# Editing a minibinder against a Paenibacillus SGNH esterase

The binder covers a largely nonpolar surface near the C-terminal end of the target sequence, formed by helices and adjoining loops with charged residues at the edges. The target is an SGNH hydrolase-type esterase domain-containing protein from Paenibacillus, and the binder is a 65-residue minibinder that meets it with two helices. Every structure and binding outcome here comes from prediction, with no experimental measurement.

Target sequence: MLKLRVLDQLQRGERAFIVCIGDSITEQNYHLKGKLNYVGLLAERLMERYNRKSYVFNVGKSGDTSQGILDRLDEDALRFGADLITVMIGINDSVQGEAGIAPFKRNLEQIITRVMASGSEVLLLTQNALDYNIHEQAVLARTAYPEYAAAVQEVAAATDTPLCDIYSHWREYVQGSTNSHLMLMHDSIHPGAQGHAFIAGQIYHYLNIMPSAEELERSPHD

Starting binder: NDLELLSDSQLAWLAIFLYNMIFAAKEAMEDSDDDGDFFAKLIKVLRKAYKKVMDEQKKRRERKQ

In silico complex, binder last:
Amino acid sequence: MLKLRVLDQLQRGERAFIVCIGDSITEQNYHLKGKLNYVGLLAERLMERYNRKSYVFNVGKSGDTSQGILDRLDEDALRFGADLITVMIGINDSVQGEAGIAPFKRNLEQIITRVMASGSEVLLLTQNALDYNIHEQAVLARTAYPEYAAAVQEVAAATDTPLCDIYSHWREYVQGSTNSHLMLMHDSIHPGAQGHAFIAGQIYHYLNIMPSAEELERSPHD
Amino acid sequence: NDLELLSDSQLAWLAIFLYNMIFAAKEAMEDSDDDGDFFAKLIKVLRKAYKKVMDEQKKRRERKQ
């Protein structure tokens, strides 16, 4: 079982700071029309579970890549002294195809090294899968993306870094059904509200903070 | 009940599936004009199933002590 210092802090009633860095899937933006993305859902769950002791800061940036994260890592993440930094990236890197895989892996290793050197823990997240039966330009531009998701898994294993593997669980969940996949999506690349709930649920399971049935009885009143 | 036949990973999958179904039903109820009673009943059924999954996971954790 993975043990992150930030969860121990929260269990002891101490304040904890978490920074979430990534791309448009991490950025709280117009794709969800005001509904919370997975970062917001995680923030709410931690607040409910740990008596409002968590502070979650979202530094997602649309279009970002692993190199973009490296370029802004000091200013947007490291200077805040977070207990945990989550990193969700790769889908935009994949536009570079097979040639971009090795640089992507090196960038991930540098991100991990710099985060750990700053005193923060790191949690890697893979991203949602794509469905290649959807013949849109954004999907067709990313045919190498499965190899980038695999690269995140490989780097996590090689560096003994915690990984929440959303990519693999998303594929298992939809089981090759385009209809099941589309229920989770806003468009051909970006998850919708249900897709972000799935992502958050994977993180809850990984962190052992799934809501109880009693906690789910609360009605989302109008 | 048949939940004892599931592996730990299958049980976890089911937990997330039910969580997502409850989330979707709550979203649909919020968007509904006159179908809120249907979704409220659906959510109650899904929550009962979710509780059974959570209880089975709890039993397994207690056996591993």
């Amino acid at each position: 079982m993975l043990k992150l210092r930030v969860l121990d802090q929260l269990q002891r009633g101490e304040r904890a700071f978490i920074v979430c860095i990534g791309d448009s899937i991490t950025e709280q933006n117009y794709h969800l029309k005001g509904k919370l993305n997975y970062v917001g859902l995680l923030a709410e769950r931690l607040m409910e579970r740990y008596n409002r002791k968590s502070y979650v800061f979202n530094v997602g940036k649309s279009g970002d890549t692993s190199q973009g994260i490296l370029d802004r890592l000091d200013e947007d993440a490291l200077r805040f002294g977070a207990d945990l930094i989550t990193v969700m990236i790769g889908i935009n890197d994949s536009v570079q195809g097979e040639a971009g895989i090795a640089p992507f892996k090196r960038n991930l290793e540098q991100i991990i090294t710099r985060v750990m050197a700053s005193g923060s823990e790191v949690l890697l997240l893979t991203q949602n899968a794509l469905d290649y039966n959807i013949h849109e330009q954004a999907v067709l531009a990313r045919t190498a993306y499965p190899e980038y998701a695999a690269a995140v898994q490989e780097v996590a294993a090689a560096t003994d870094t915690p990984l929440c593997d959303i990519y693999s669980h998303w594929r298992e969940y939809v089981q090759g059904s385009t209809n099941s996949h589309l229920m989770l999506m806003h468009d051909s690349i970006h998850p919708g509200a249900q897709g972000h709930a799935f992502i958050a649920g994977q993180i809850y399971h990984y962190l052992n903070i799934m809501p109880s049935a009693e906690e789910l009885e609360r009605s989302p009143h109008d | 009940n048949d939940l004892e036949l599931l592996s730990d990973s299958q049980l976890a999958w089911l937990a997330i599936f039910l969580y997502n179904m409850i989330f979707a039903a709550k979203e649909a109820m919020e968007d509904s004009d006159d179908d809120g009673d249907f979704f409220a009943k659906l959510i109650k059924v899904l929550r009962k199933a979710y509780k059974k999954v959570m209880d089975e996971q709890k039993k397994r954790r207690e056996r591993k002590q």

All edits are in the binder. Each candidate is made from, and compared with, the best design so far, called the working design.

## 1. Candidate N20T

N20T is predicted to strengthen binding and enters the working design. In the first helix, Asn20 hydrogen-bonds to the target backbone at Gln194 and Phe198 and rests against Phe198. Threonine gives up those bonds and only grazes the area. The contacts do not explain the gain, though a less polar, β-branched residue may suit this aromatic neighborhood.

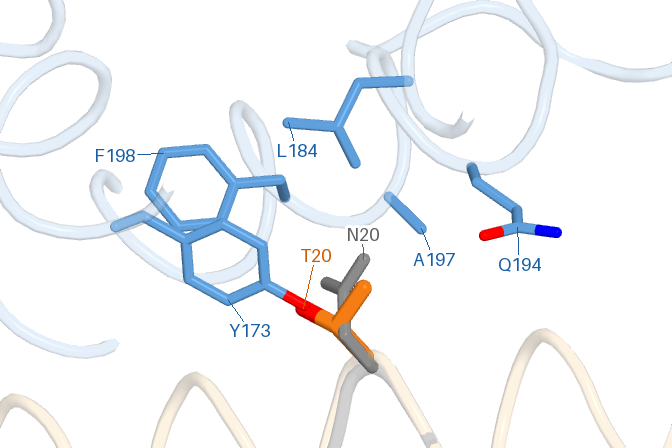
N20T, with the old side chain in gray, the new one in orange, and target residues including Tyr173, Gln194 and Phe198 in blue. Only one of the repeated predictions is pictured each time, with dashes for its possible hydrogen bonds; the description keeps to bonds found in a majority of the models.

## 2. Candidate A24N

A24N is predicted to be harmful and is dropped. Ala24, in the first helix, lies against target Gln194, and asparagine adds a hydrogen bond to it. However, binder Tyr19, Phe23 and Glu27 lose packing against target Ala197, Ala193 and Lys35, respectively. The larger side chain may unseat its neighbors, outweighing the new bond and gains elsewhere.

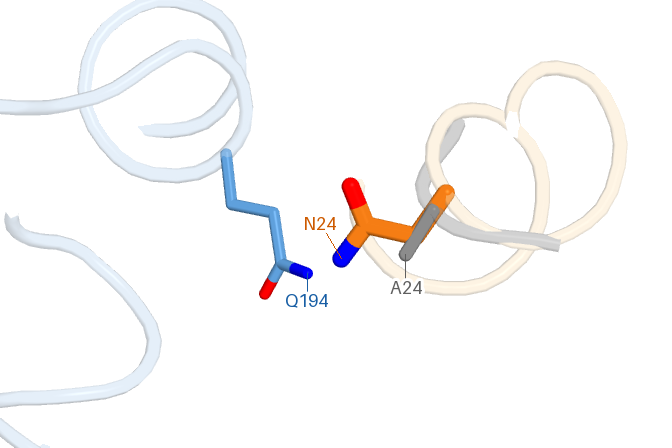
A24N beside target Gln194.

## 3. Candidate D31W, Y50F

Together, D31W and Y50F are predicted to weaken binding, so neither is kept. Tryptophan in the first helix forfeits Asp31's salt bridge to target Lys35. In the second helix, phenylalanine preserves Tyr50's packing on target Met210, Ala213 and Leu216 but lacks the hydroxyl to bond with the Pro211 backbone. Either loss could be responsible.

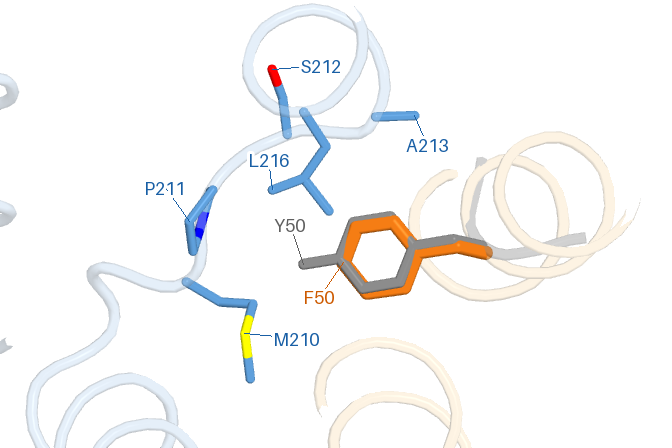
Y50F with target Met210, Pro211, Ala213 and Leu216.

## 4. Candidate Y19Q

Y19Q is predicted to be very harmful and is discarded. Tyr19 reaches from the first helix across target Ala197, Gly201, Tyr204, Met210, Pro211 and Leu216. Glutamine only brushes part of this patch. A flexible amide is probably a poor substitute for a broad ring on so nonpolar a surface.

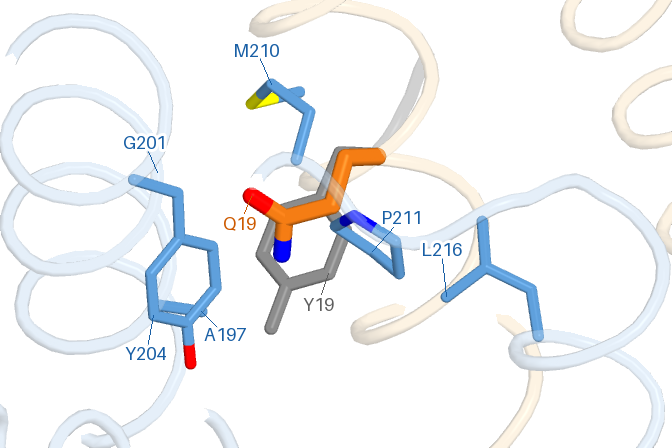
Y19Q amid target Ala197, Gly201, Tyr204, Met210 and Leu216.

## 5. Candidate W13F, R47A

The pair W13F and R47A is predicted to be helpful, and both join the working design. Phenylalanine in the first helix retains Trp13's packing on target Glu172 and Tyr173. In the second, alanine surrenders Arg47's backbone hydrogen bonds to target Leu216 and Glu217 but still touches Glu217. Binder Ile22 now meets target Leu216, and Tyr50 meets target Ser212. Less bulk may let the helices settle, but neither edit can be credited alone.

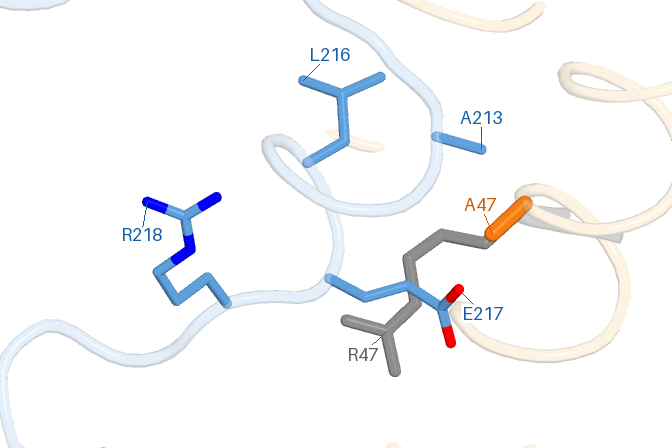
R47A near target Leu216, Glu217 and Arg218.

## 6. Candidate Y19V, E27Q

Combining Y19V with E27Q is predicted to weaken binding sharply, and the pair is rejected. Of Tyr19's broad patch, valine reaches only target Leu216. Gln27, farther along the first helix, still touches target Lys35 but lacks the charge for Glu27's salt bridge. Losing the ring probably matters, as with Y19Q, although the lost charge may contribute.

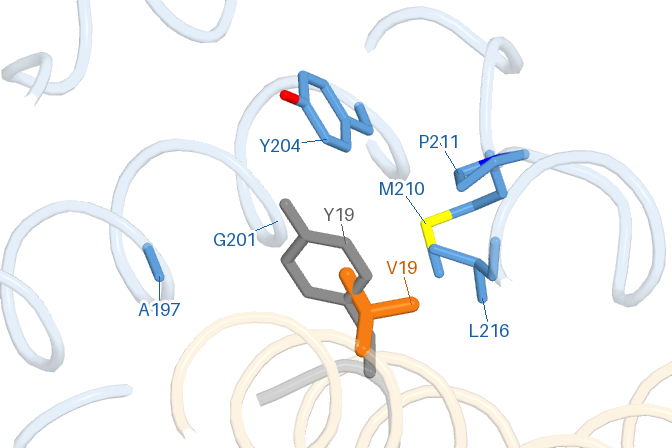
Y19V with target Ala197, Tyr204, Met210 and Leu216.

## 7. Candidate F13N

F13N is predicted to be harmful, so phenylalanine stays. Asparagine trades packing on target Glu172 and Tyr173 for a hydrogen bond to Glu172, and binder Tyr19 loses touch with target Met210. An exposed hydrogen bond competes with water and seems not to repay the lost aromatic packing.

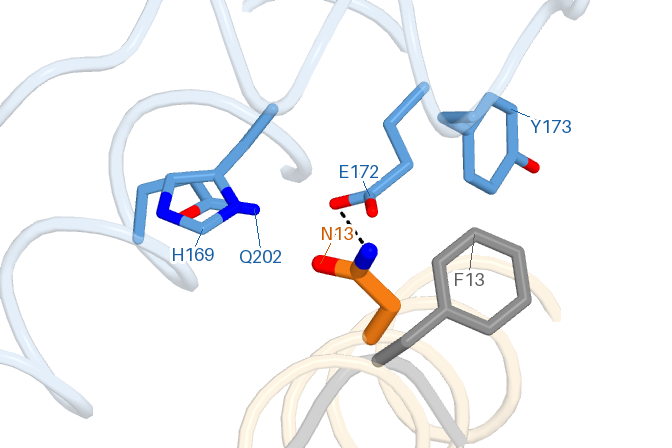
F13N beside target Glu172 and Tyr173.

## 8. Candidate Y50L, Q57I

Y50L with Q57I is predicted to weaken binding, and neither carries forward. Leucine loses Tyr50's hydrogen bond and only skims target Pro211 and Leu216. Farther along the second helix, Ile57 packs against target His205, which glutamine hardly reached, and binder Arg61 bonds to the His205 backbone. These gains may be too small to offset the loss at position 50.

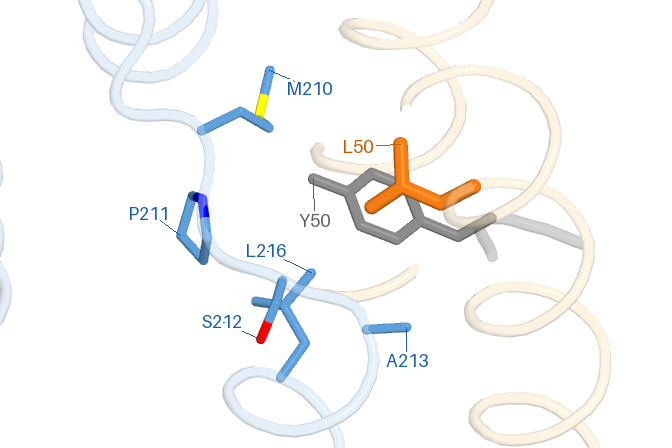
Y50L facing target Met210, Pro211, Ala213 and Leu216.

## 9. Candidate I22G

I22G is predicted to be harmful and is set aside. Ile22, in the first helix, leans on target Leu216, which glycine scarcely reaches. Binder Tyr19 also loses Leu216, and Glu27 loses packing on target Lys35. Both the missing nonpolar side chain and glycine's tendency to loosen helices could contribute.

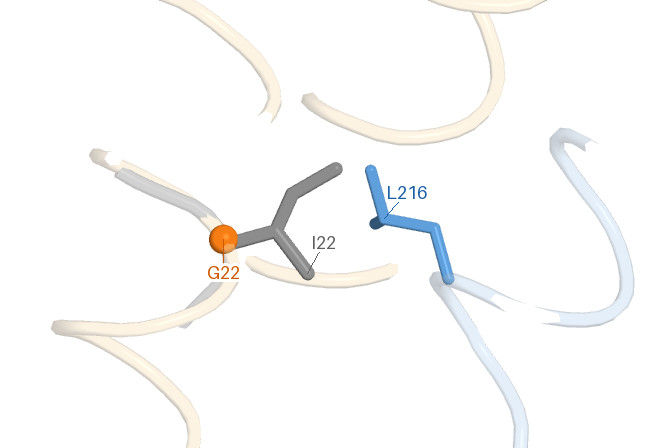
I22G next to target Leu216.

## 10. Candidate K51V

K51V is predicted to weaken binding, and the working design keeps lysine. Both side chains rest on target Ala213 from the second helix, so the contacts offer no explanation. Valine's lower helix propensity is one possibility.

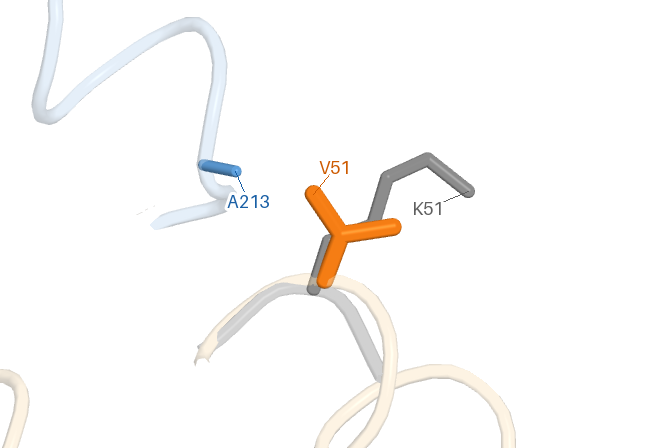
K51V next to target Ala213.

## 11. Candidate Y50H

Y50H is predicted to be harmful and is not adopted. Tyr50 lies along the target from Met210 to Ala213, bonding to the Pro211 backbone and touching Leu216. Histidine keeps only Leu216, and binder Tyr19 loses Pro211. The smaller, more polar ring seems unable to span this site.

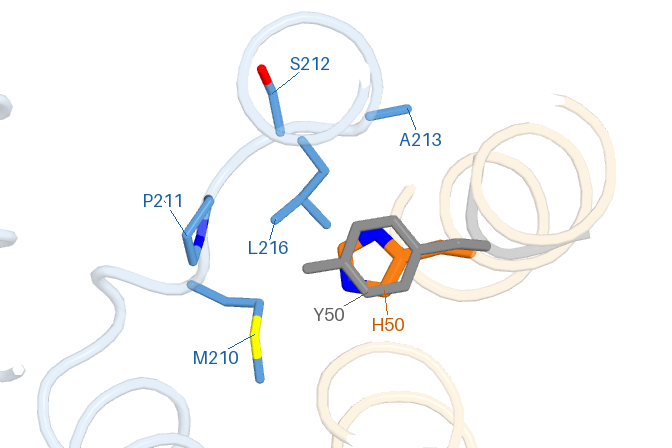
Y50H with target Met210 through Ala213, and Leu216.

## 12. Candidate Y50V

Y50V is predicted to weaken binding greatly, so tyrosine remains. Valine touches target Ala213 and Leu216 but loses the stretch from Met210 to Ser212, hydrogen bond included. Binder Tyr19 and Lys51 also lose packing. Nonpolar character without sufficient reach appears inadequate here.

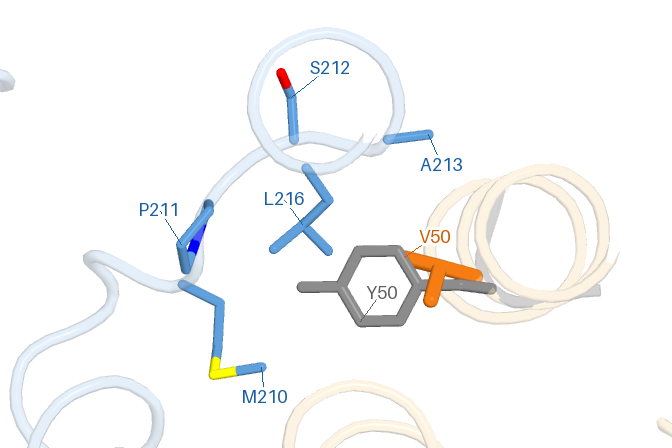
Y50V opposite target Met210, Pro211, Ala213 and Leu216.

## 13. Candidate F23I, D31Y

F23I and D31Y are jointly predicted to be harmful, and both are dropped. Phe23, in the first helix, covers target Leu41, Ala193 and Ala197, whereas isoleucine retains only Ala197. Tyr31 loses aspartate's salt bridge to target Lys35. Reduced coverage and lost charge pairing are both plausible causes.

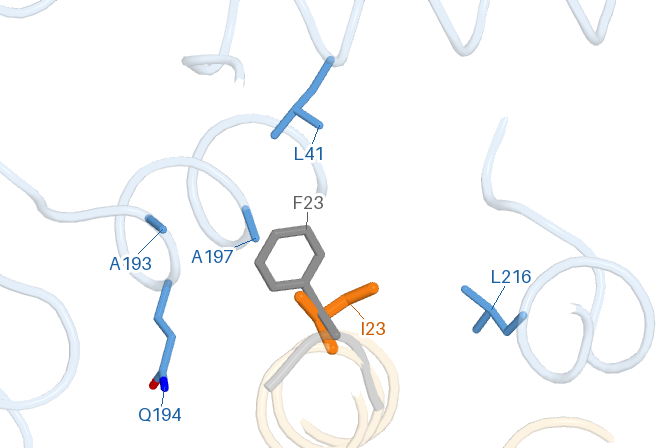
F23I near target Leu41, Ala193 and Ala197.

## 14. Candidate Y50K

Y50K is predicted to be strongly harmful and is discarded. Lysine still hydrogen-bonds to the target Pro211 backbone and touches Met210 and Leu216, but gives up packing from Pro211 to Ala213. Binder Tyr19 and Lys51 lose contacts too. The hydrogen bond apparently cannot compensate when a flexible, charged chain replaces the ring.

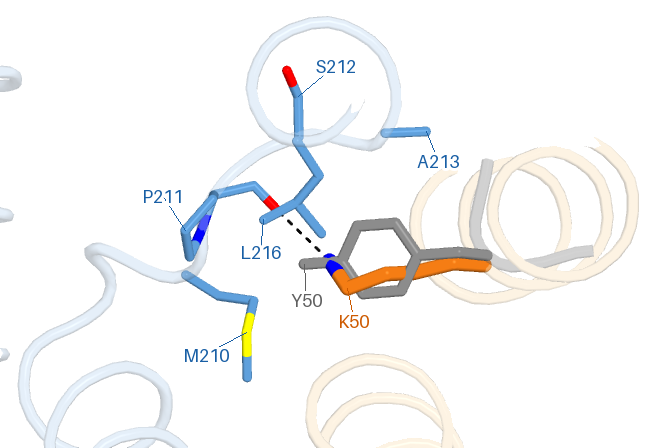
Y50K alongside target Met210, Pro211 and Leu216.

## 15. Candidate I16L, F23Y

I16L plus F23Y is predicted to weaken binding, leaving the working design unchanged. In the first helix, leucine keeps Ile16's contacts with target Gly201, Gln202 and His205 but exchanges Phe198 for Met210. Tyr23 keeps target Ala193 and Ala197 while exchanging Leu41 for the polar Gln194. Either shift could worsen the fit.

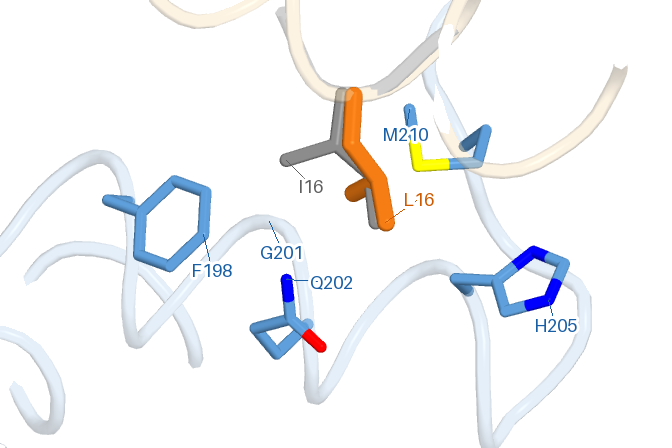
I16L with target Phe198, Gly201, Gln202, His205 and Met210.

## 16. Candidate F17L, Y19H

The combination of F17L and Y19H is predicted to be harmful and is not retained. Leu17, in the first helix, touches target Tyr173 as phenylalanine does. His19 holds target Tyr204, Met210, Pro211 and Leu216 but loses Ala197 and Gly201. Its smaller ring is a likely cause, though losing the aromatic at position 17 may also matter.

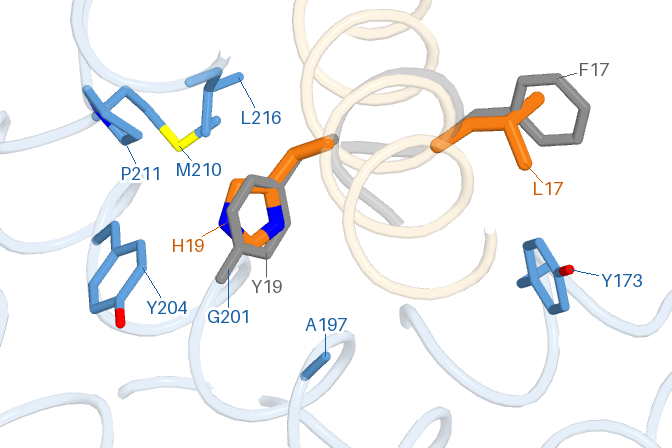
F17L and Y19H with target Tyr173, Ala197, Gly201 and Tyr204.

## 17. Candidate T20V

T20V is predicted to be helpful and becomes part of the working design. Valine packs against target Phe198, which threonine only grazes, while binder Ile16 shifts contact from target His205 to Met210. Replacing a hydroxyl with a methyl preserves the branched shape and probably suits the aromatic partner better.

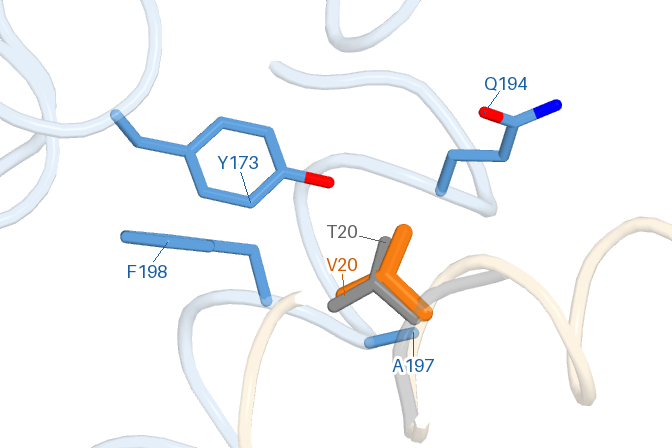
T20V near target Tyr173, Gln194, Ala197 and Phe198.

## 18. Candidate Y19F, K51E

Y19F with K51E is predicted to be harmless but brings no clear gain, so the working design stands. Phe19 reproduces tyrosine's packing, and Glu51 touches target Ala213 as lysine does. Unless the edits offset each other, neither the hydroxyl at 19 nor the positive charge at 51 seems essential.

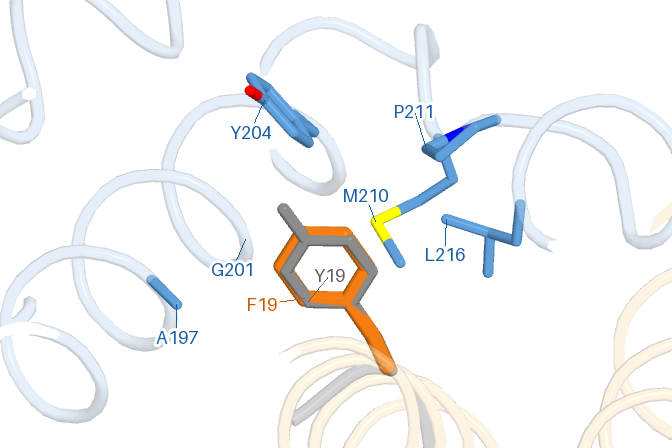
Y19F amid target Ala197, Gly201, Tyr204, Met210, Pro211 and Leu216.

## The final design

Candidate 17 is the best overall. It carries W13F, N20V (by way of threonine) and R47A, and is predicted to bind far more strongly than the starting design, with a confidently modelled interface.

Final binder: NDLELLSDSQLAFLAIFLYVMIFAAKEAMEDSDDDGDFFAKLIKVLAKAYKKVMDEQKKRRERKQ

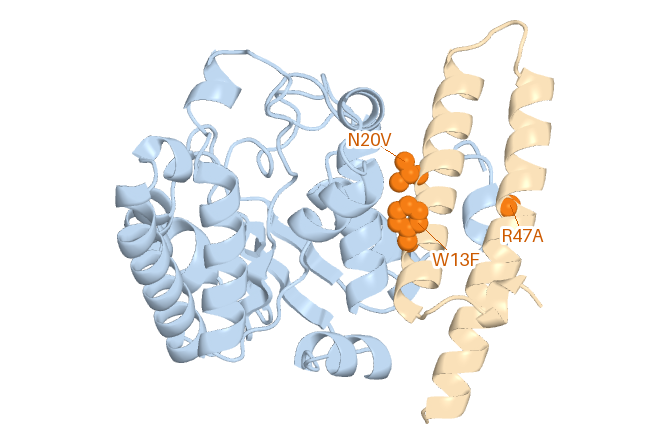
The final complex, with the target in pale blue, the binder in pale orange and side chains that differ from the start as orange spheres.

## What the target wants

The predictions favor broad aromatic side chains at binder positions 19 and 50. Position 19 appears to accept tyrosine or phenylalanine over the patch from target Ala197 to Leu216. Position 50 does best with tyrosine, which combines packing with a hydrogen bond to the target Pro211 backbone.

Around these, the predictions favor binder Val20 against target Phe198, Phe13 against Tyr173 and Ile22 against Leu216. Alanine suits position 24 and, alongside Phe13, position 47. Binder Ile16, Phe17 and Phe23, and the acidic Glu27 and Asp31 near target Lys35, are reasonable to keep, although they are changed only in pairs.

The predictions discourage small or flexible replacements for the two main rings, glycine at 22, valine at 51, and asparagine at 13, 20 or 24, where hydrogen bonds appear to be worth less than a good nonpolar fit.